The last residue of the target chain, an alanine, lay at the edge of a patch of small hydrophobic side chains bordered by acidic ones. The target was a hemolysin-type calcium-binding repeat-containing protein from Cognatiyoonia sediminum, possibly just one domain of it, and the binder was a nanobody. All structures and outcomes here were computed, not measured.

Target: MLIPLKGIFGDDTLDGGAGADHLFGGAGHDELYGGDDLDRDFLNGGSGSDVLTAGANDHLNGGAGADVFVIPIKADAVVDDYDATQDQLEVLYVVDTAPTLYLENNSEGLSLIAGDETVATFSHGTPIDLSQIKLIAA

Starting nanobody: QVQLQESGGGLVQAGGSLRLSCAGSGRTSRILAMAWFRQAPGKEREFVSSIIFAGGFIVYRDSVKGRFTIARDNAANAVYLQMNSLKPEDTAVYYCAALARGDTEYYWGQGTQVTVSS

Modelled complex:
Amino acid sequence: MLIPLKGIFGDDTLDGGAGADHLFGGAGHDELYGGDDLDRDFLNGGSGSDVLTAGANDHLNGGAGADVFVIPIKADAVVDDYDATQDQLEVLYVVDTAPTLYLENNSEGLSLIAGDETVATFSHGTPIDLSQIKLIAA
Amino acid sequence: QVQLQESGGGLVQAGGSLRLSCAGSGRTSRILAMAWFRQAPGKEREFVSSIIFAGGFIVYRDSVKGRFTIARDNAANAVYLQMNSLKPEDTAVYYCAALARGDTEYYWGQGTQVTVSS
């Protein structure tokens, strides 16, 4: 039986680990980690200002509040509810290979691309400002 | 607020192997990635390998692919670098580095010397 990981009230830290997981932060300022595997996880920050760190193929929903999406360059994540007025993107890239970022519309949505890698896909029409994306050398 | 300590360096003959370890302490829960760099005398510090914790994404410098393996201990704030088929040109001080969320610069260890003799 797969049991979702849940925070409740207060600032929680949830780590999905291995396997496909559903993480719910709840209220408060939560930190959600999809884990270090290739299985798709679903992260929902809930209310409050949350930090959601994607693993490979993860689906992220920040929820209400100003959220931070931390996405590795090879993640190919989906961000369901990016709010350009209050949310932020942080892209983790490989040291010494700073990427050129661009946006590409496709049948799935608006994709953020780094070099040849898809970082994340957003809903069509999401107003992504590339200059506001924080690049973090990893 | 993150302290890193390397170990496992030493003198080895060409063709031999060494395993470097890097242990983190302090505020390690926010570490996003760990990496190995090296610096030979008179040369600039160069990237060797990294692992991004989320997703487990690993990158190697081309010259070490197939010979070096980076790995994270599942339960620890530690990474390892297994170095096989060592060559004299691998001689360098090897540095562990960590990137924590909220920071734009790596935390660095003190370094461990690796010397490969012909």

Numbering runs sequentially along each chain, with no antibody scheme. Changes were always made in the binder, and the residues they touched belong to the target. Each candidate was built on the best design so far, the baseline, and compared with it.

The first candidate changed alanine 33 to tyrosine and phenylalanine 57 to glutamate. The alanine, in CDR1, had touched the terminal Ala138, while the CDR2 phenylalanine lay against Ala56, Pro72, Lys74 and Ala75. The variant was predicted to bind far less tightly. It had no reliable pose, perhaps through crowding at 33 or a charge replacing the ring at 57.

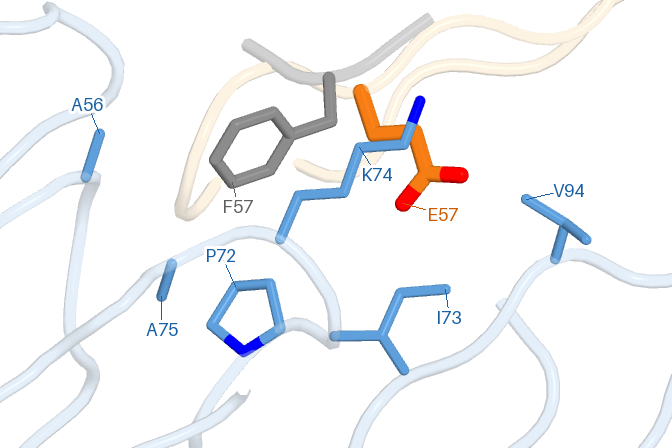
Phenylalanine 57 to glutamate near Pro72 and Lys74, with the old side chain gray, the new one orange and target residues blue. These views use one predicted model apiece and draw its polar contacts as dashes; the discussion ignores those that don't recur across predictions.

Next came leucine 32 to glutamine and arginine 101 to glutamine. The leucine had rested on Leu92, and the CDR3 arginine grazed Val51, Val70 and Glu90. The model said this likely diminished binding. It could not place the complex with confidence, though amides plausibly suited these mostly greasy neighbours poorly.

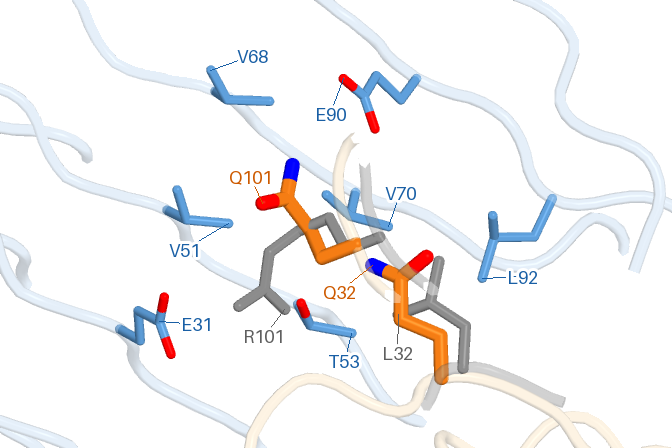
Leucine 32 and arginine 101 to glutamine, near Val51, Glu90 and Leu92.

Another candidate changed glycine 56 to serine and tyrosine 106 to arginine. The glycine had brushed Asp36, and the tyrosine touched Val95 and Ala138, hydrogen bonding to the latter's backbone. Together they improved predicted binding and entered the baseline. The serine hydrogen bonded to the backbone of Asp36, while the arginine kept the Ala138 bond, its charge perhaps suiting the chain's terminal carboxylate.

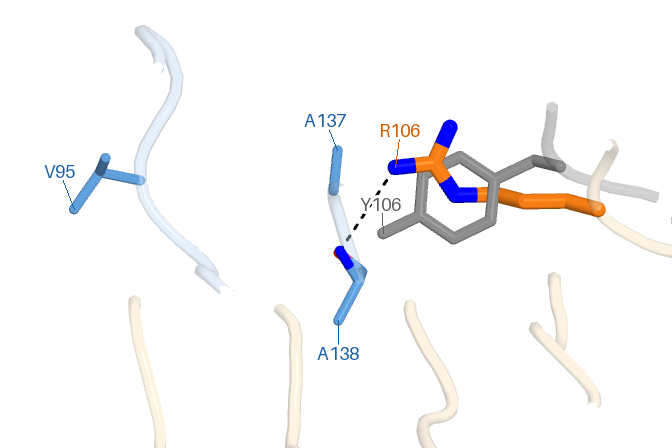
Tyrosine 106 to arginine, beside Val95, Ala137 and Ala138.

Isoleucine 52 to tryptophan was then combined with phenylalanine 57 to tyrosine and arginine 106 to asparagine. The isoleucine had sat among Pro72, Leu92, Val94 and Ala138, the ring by Pro72, and the arginine at Ala138. Expected affinity was far lower. No dependable pose emerged; tryptophan may have overfilled the space, but three contacts had changed at once.

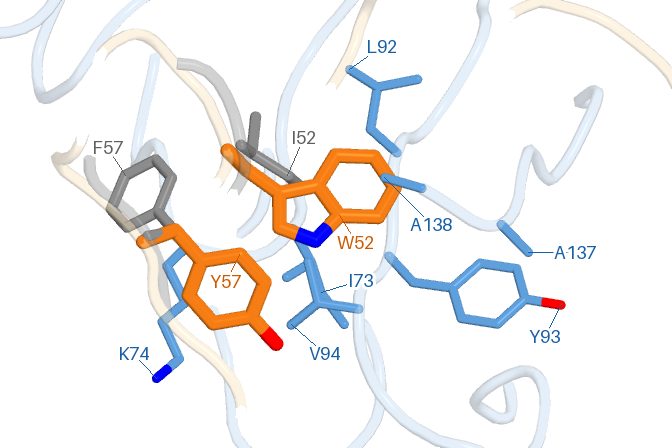
Isoleucine 52 to tryptophan and phenylalanine 57 to tyrosine, overlaid on the earlier pose near Lys74, Leu92 and Val94.

The next candidate changed leucine 32 to tyrosine, phenylalanine 53 to isoleucine and arginine 101 to tyrosine. These had touched Leu92, the Gly35–Asp36 loop (faintly) and Val51, respectively. It was predicted to bind much more weakly. Its placement was uncertain, so crowding by the new rings was only a guess.

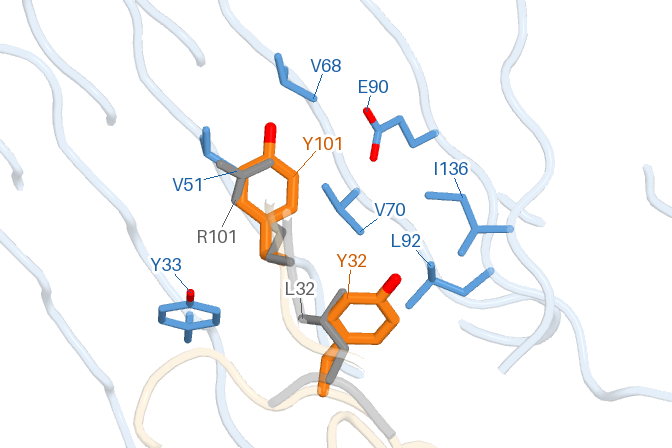
Leucine 32 and arginine 101 to tyrosine, near Val51, Val70 and Leu92.

Serine 50 to valine came with leucine 99 to lysine. The serine had hydrogen bonded to the backbone of Ala138, and the leucine lay on Ile136 and Ala138. By the model's account the pair likely enhanced binding, and both were carried forward. Valine met Val94, lysine added Ala137, and the binder's framework Phe47 reached Val95, although its Ile52 left Val94. Broader nonpolar contact may have outweighed the lost hydrogen bond.

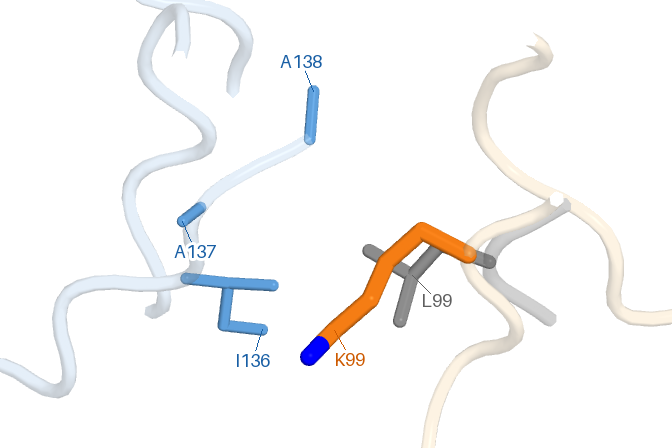
Leucine 99 to lysine, beside Ile136, Ala137 and Ala138.

Then came isoleucine 52 to methionine and phenylalanine 57 to glutamine, two residues that had shared Pro72. These impaired modelled binding. Methionine gained Tyr93 and Val94 but lost Ala138, while glutamine touched Ile73 and Lys74 and hydrogen bonded to the Ile73 backbone. The new contacts apparently did not replace the original fit.

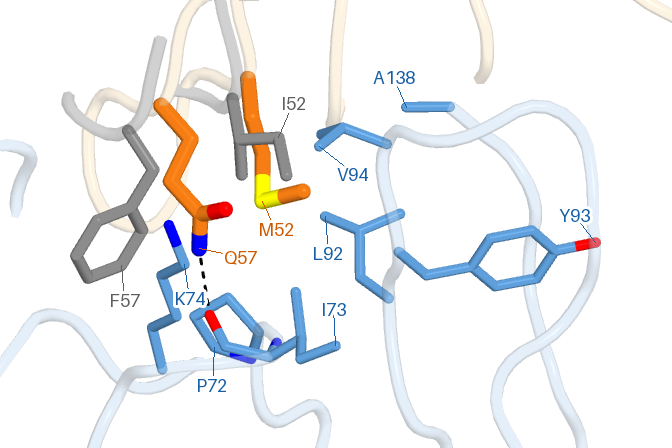
Isoleucine 52 to methionine and phenylalanine 57 to glutamine, near Pro72, Ile73 and Val94.

The following candidate changed valine 59 to serine, lysine 99 back to leucine and arginine 101 to leucine. The valine had touched Val94, the lysine Ile136 through Ala138, and the arginine Val51, with a salt bridge to Glu90. Predicted affinity was higher, and this became the baseline. Serine kept Val94, Leu99 held only Ile136, and Leu101 lay against Glu31 and Val51. The binder's Arg30, already paired with Glu31, gained a salt bridge to Asp15 and contact with Tyr33, and its Val50 reached Ala138. The binder may have seated better overall, though no single change could be credited.

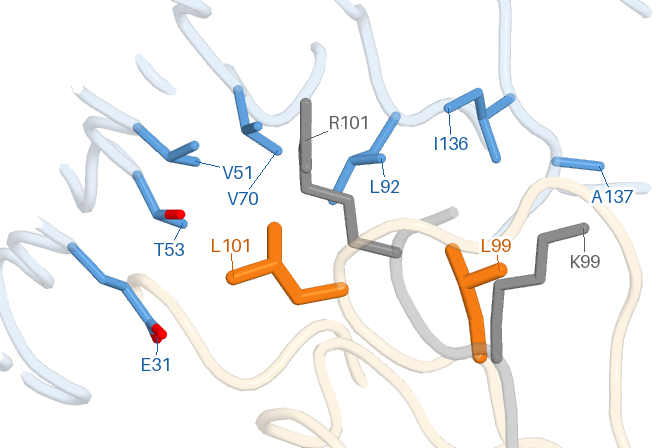
Lysine 99 and arginine 101 to leucine, near Glu31, Val51 and Ile136.

Phenylalanine 57 to leucine was paired with arginine 106 to leucine. The ring still spanned its four partners, and the arginine now lay along Ala137 and Ala138 while keeping its hydrogen bond. The variant was expected to bind far less tightly. Leu57 kept only Lys74, Leu106 touched Ala138 without the bond, and the binder's Ala33 and Thr104 lost their contacts at the chain end. Both footholds had probably loosened.

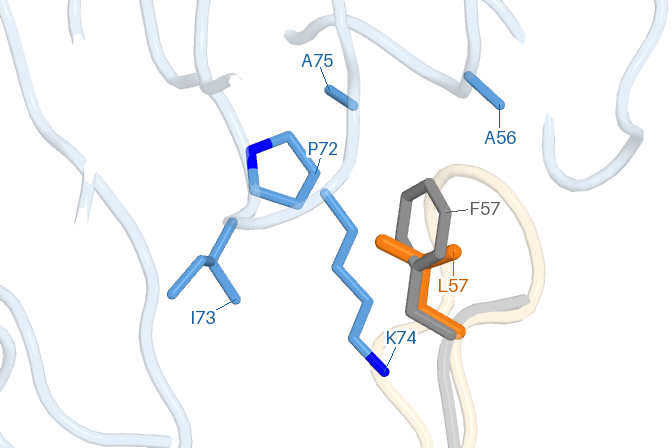
Phenylalanine 57 to leucine, near Ala56, Pro72, Lys74 and Ala75.

Leucine 101 to histidine came with aspartate 103 to glutamate. The leucine had covered Glu31 and Val51, while the aspartate just grazed Ile136. The model suggested greatly diminished binding. Histidine kept only Val51 and glutamate found no steady partner. The binder's Arg30 lost Glu31 and its Ala54 lost both packing and a backbone hydrogen bond with Tyr33, suggesting that this side of the interface had shifted.

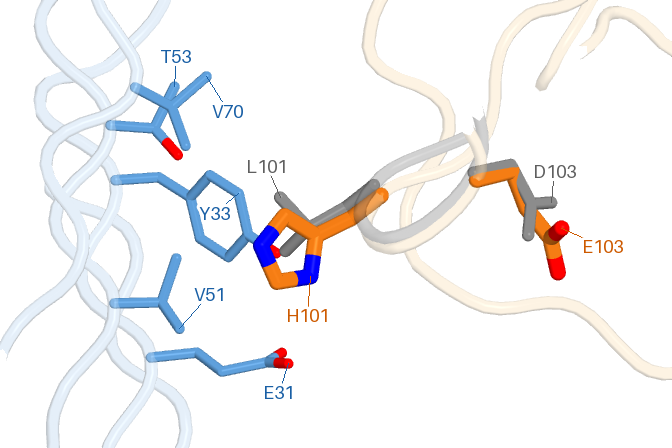
Leucine 101 to histidine and aspartate 103 to glutamate, with Glu31, Tyr33 and Val51.

Phenylalanine 57 to tryptophan was tried with arginine 106 to leucine, replacing the ring by Pro72 and the bond to Ala138. This severely impaired predicted binding. Tryptophan lay on Ile73, Lys74 and Val94, leucine scarcely reached Ala137, and the binder's Ala33 lost Ala138. The larger ring seemed not to fit the old seat, though the leucine could also have explained the result.

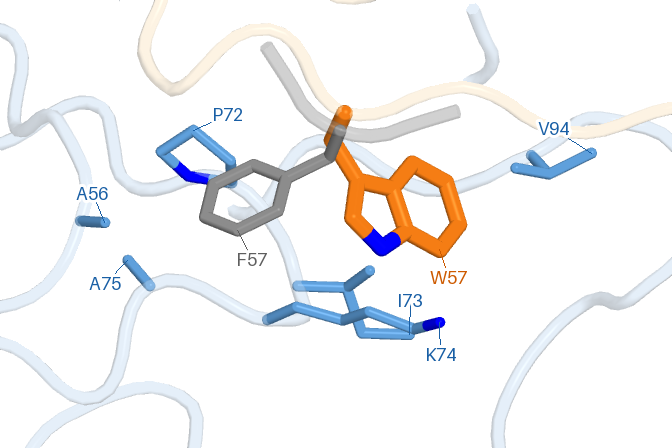
Phenylalanine 57 to tryptophan, near Pro72, Ile73, Lys74 and Val94.

Isoleucine 52 to threonine accompanied alanine 54 to valine. The isoleucine had touched Pro72, Leu92 and Ala138, and the alanine was the residue bonded to Tyr33. Computed affinity was lower. Threonine only brushed Leu92 and Val94, and valine moved to Thr53. The binder's Ser59 gained a hydrogen bond to the Val94 backbone, but its Arg30 lost Asp15 and Tyr33, and its Leu32 lost Leu92. Threonine was plausibly too small and polar, or valine too bulky.

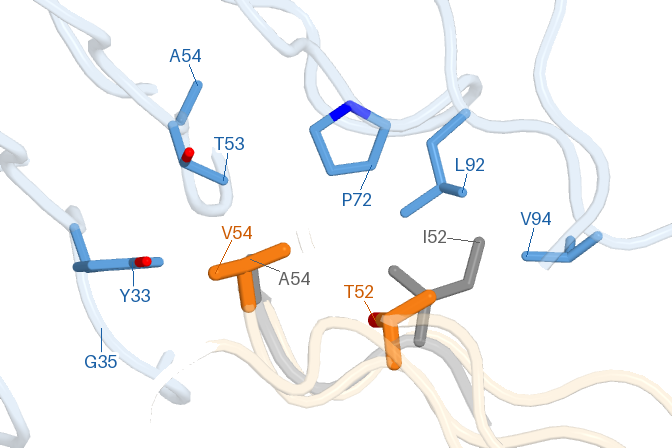
Isoleucine 52 to threonine and alanine 54 to valine, near Tyr33, Thr53 and Leu92.

Another candidate changed phenylalanine 57 to isoleucine and arginine 106 to glutamate, again at the Pro72 and Ala138 contacts. It was predicted to bind far more weakly. There was no trustworthy pose, although glutamate might have been repelled by the terminal carboxylate.

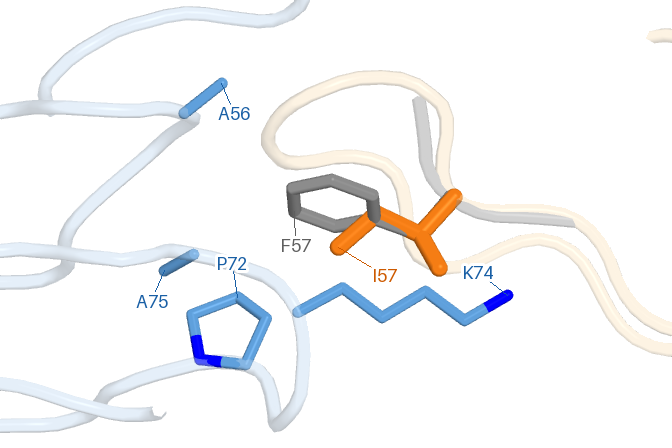
Phenylalanine 57 to isoleucine, overlaid on the earlier pose near Pro72, Lys74 and Ala75.

Phenylalanine 57 to tyrosine was combined with leucine 101 to serine, altering the contacts around Pro72 and Val51. The model said this likely reduced binding. Tyrosine shifted to Ile73, Lys74 and Val94, as tryptophan had, and serine hydrogen bonded to Tyr33. As with histidine at 101, the binder's Arg30 lost Glu31 and its Ala54 lost Tyr33, hinting that leucine supported those contacts.

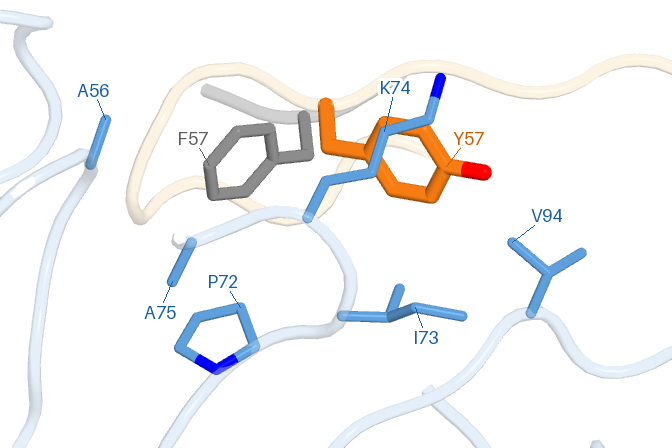
Phenylalanine 57 to tyrosine, near Pro72, Ile73, Lys74 and Val94.

Next were isoleucine 52 to leucine, alanine 54 to serine and serine 59 to isoleucine, whose partners had included Pro72, Tyr33 and Val94, respectively. They impaired binding in the prediction. Leucine touched only Val94, serine hydrogen bonded to the backbones of the target's Ala54 and Gly55, and isoleucine met Lys74 and Val94. The binder's Arg30 lost Glu31. Since even an isomer at 52 had different partners, shape seemed to matter there.

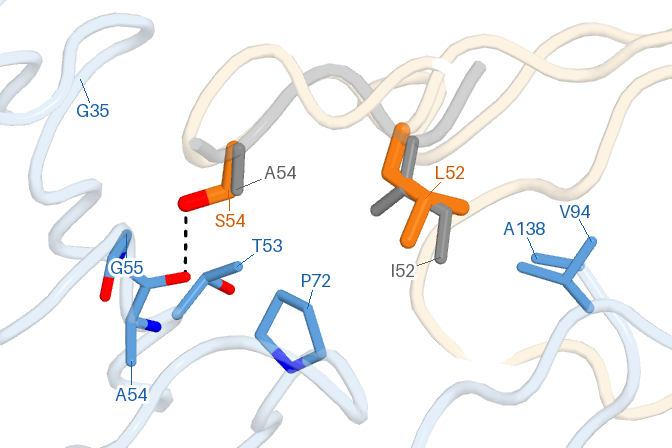
Isoleucine 52 to leucine and alanine 54 to serine, near the target's Ala54, Gly55 and Val94.

Arginine 30 to threonine came with arginine 106 to methionine. The former had bridged Asp15 and Glu31 while touching Tyr33, and the latter held Ala138. Expected affinity was much lower. The pose was unresolved, plausibly because two positive charges had been removed against an acidic target.

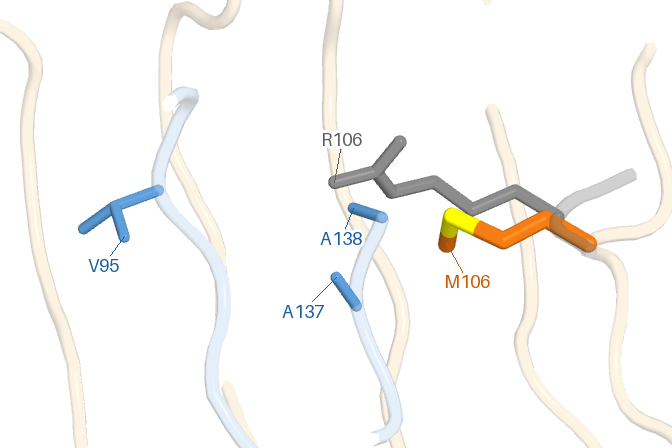
Arginine 106 to methionine, beside Val95, Ala137 and Ala138.

The same salt bridges and hydrogen bond were at stake in arginine 30 to tryptophan with arginine 106 to leucine. This variant was predicted to bind far less tightly. It had no convincing pose, whereas earlier Leu106 candidates did, which tentatively implicated position 30.

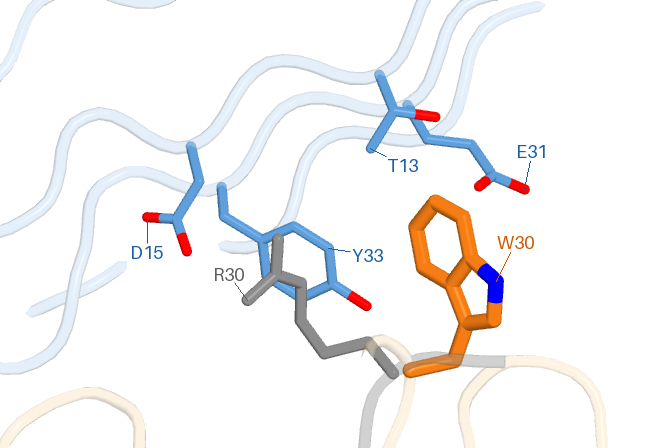
Arginine 30 to tryptophan, near Asp15, Glu31 and Tyr33.

The best design carried Val50, Ser56, Ser59, Leu101 and Arg106. It had a confidently modelled interface and was predicted to bind far better than the start.

Best nanobody: QVQLQESGGGLVQAGGSLRLSCAGSGRTSRILAMAWFRQAPGKEREFVSVIIFAGSFISYRDSVKGRFTIARDNAANAVYLQMNSLKPEDTAVYYCAALALGDTERYWGQGTQVTVSS

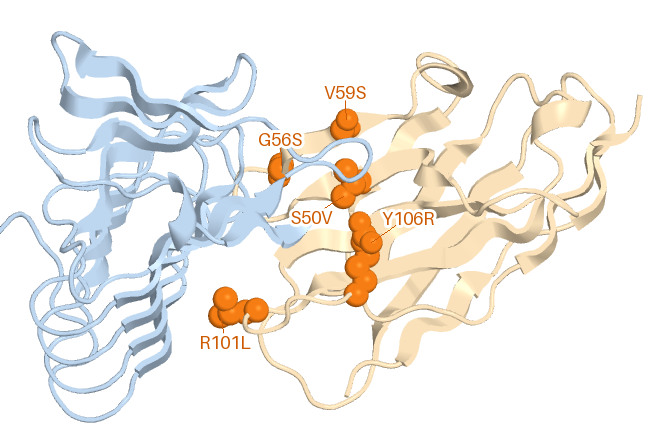
The final complex, with the target pale blue, the binder pale orange and side chains that differ from the start as orange spheres.

Because changes always came in groups, individual preferences remained inferences. The predictions favored arginine at both edges of the site, at binder position 30 for Asp15 and Glu31 and at 106 for Ala138, though a longer target protein might lack that terminal charge. Between them they favored closely fitting nonpolar side chains: Phe57 and Ile52 around Pro72, Val50 on Val94, Leu32 on Leu92, Leu99 on Ile136 and Leu101 on Val51. Small residues suited binder positions 33, 54, 56 and 59, with 54 to 56 hydrogen bonding along the target's Tyr33-to-Asp36 stretch. The predictions argued against removing either arginine, adding bulky rings at 32, 33 or 52, replacing Phe57 or Ile52 even with close relatives, and putting a polar residue in place of Leu101.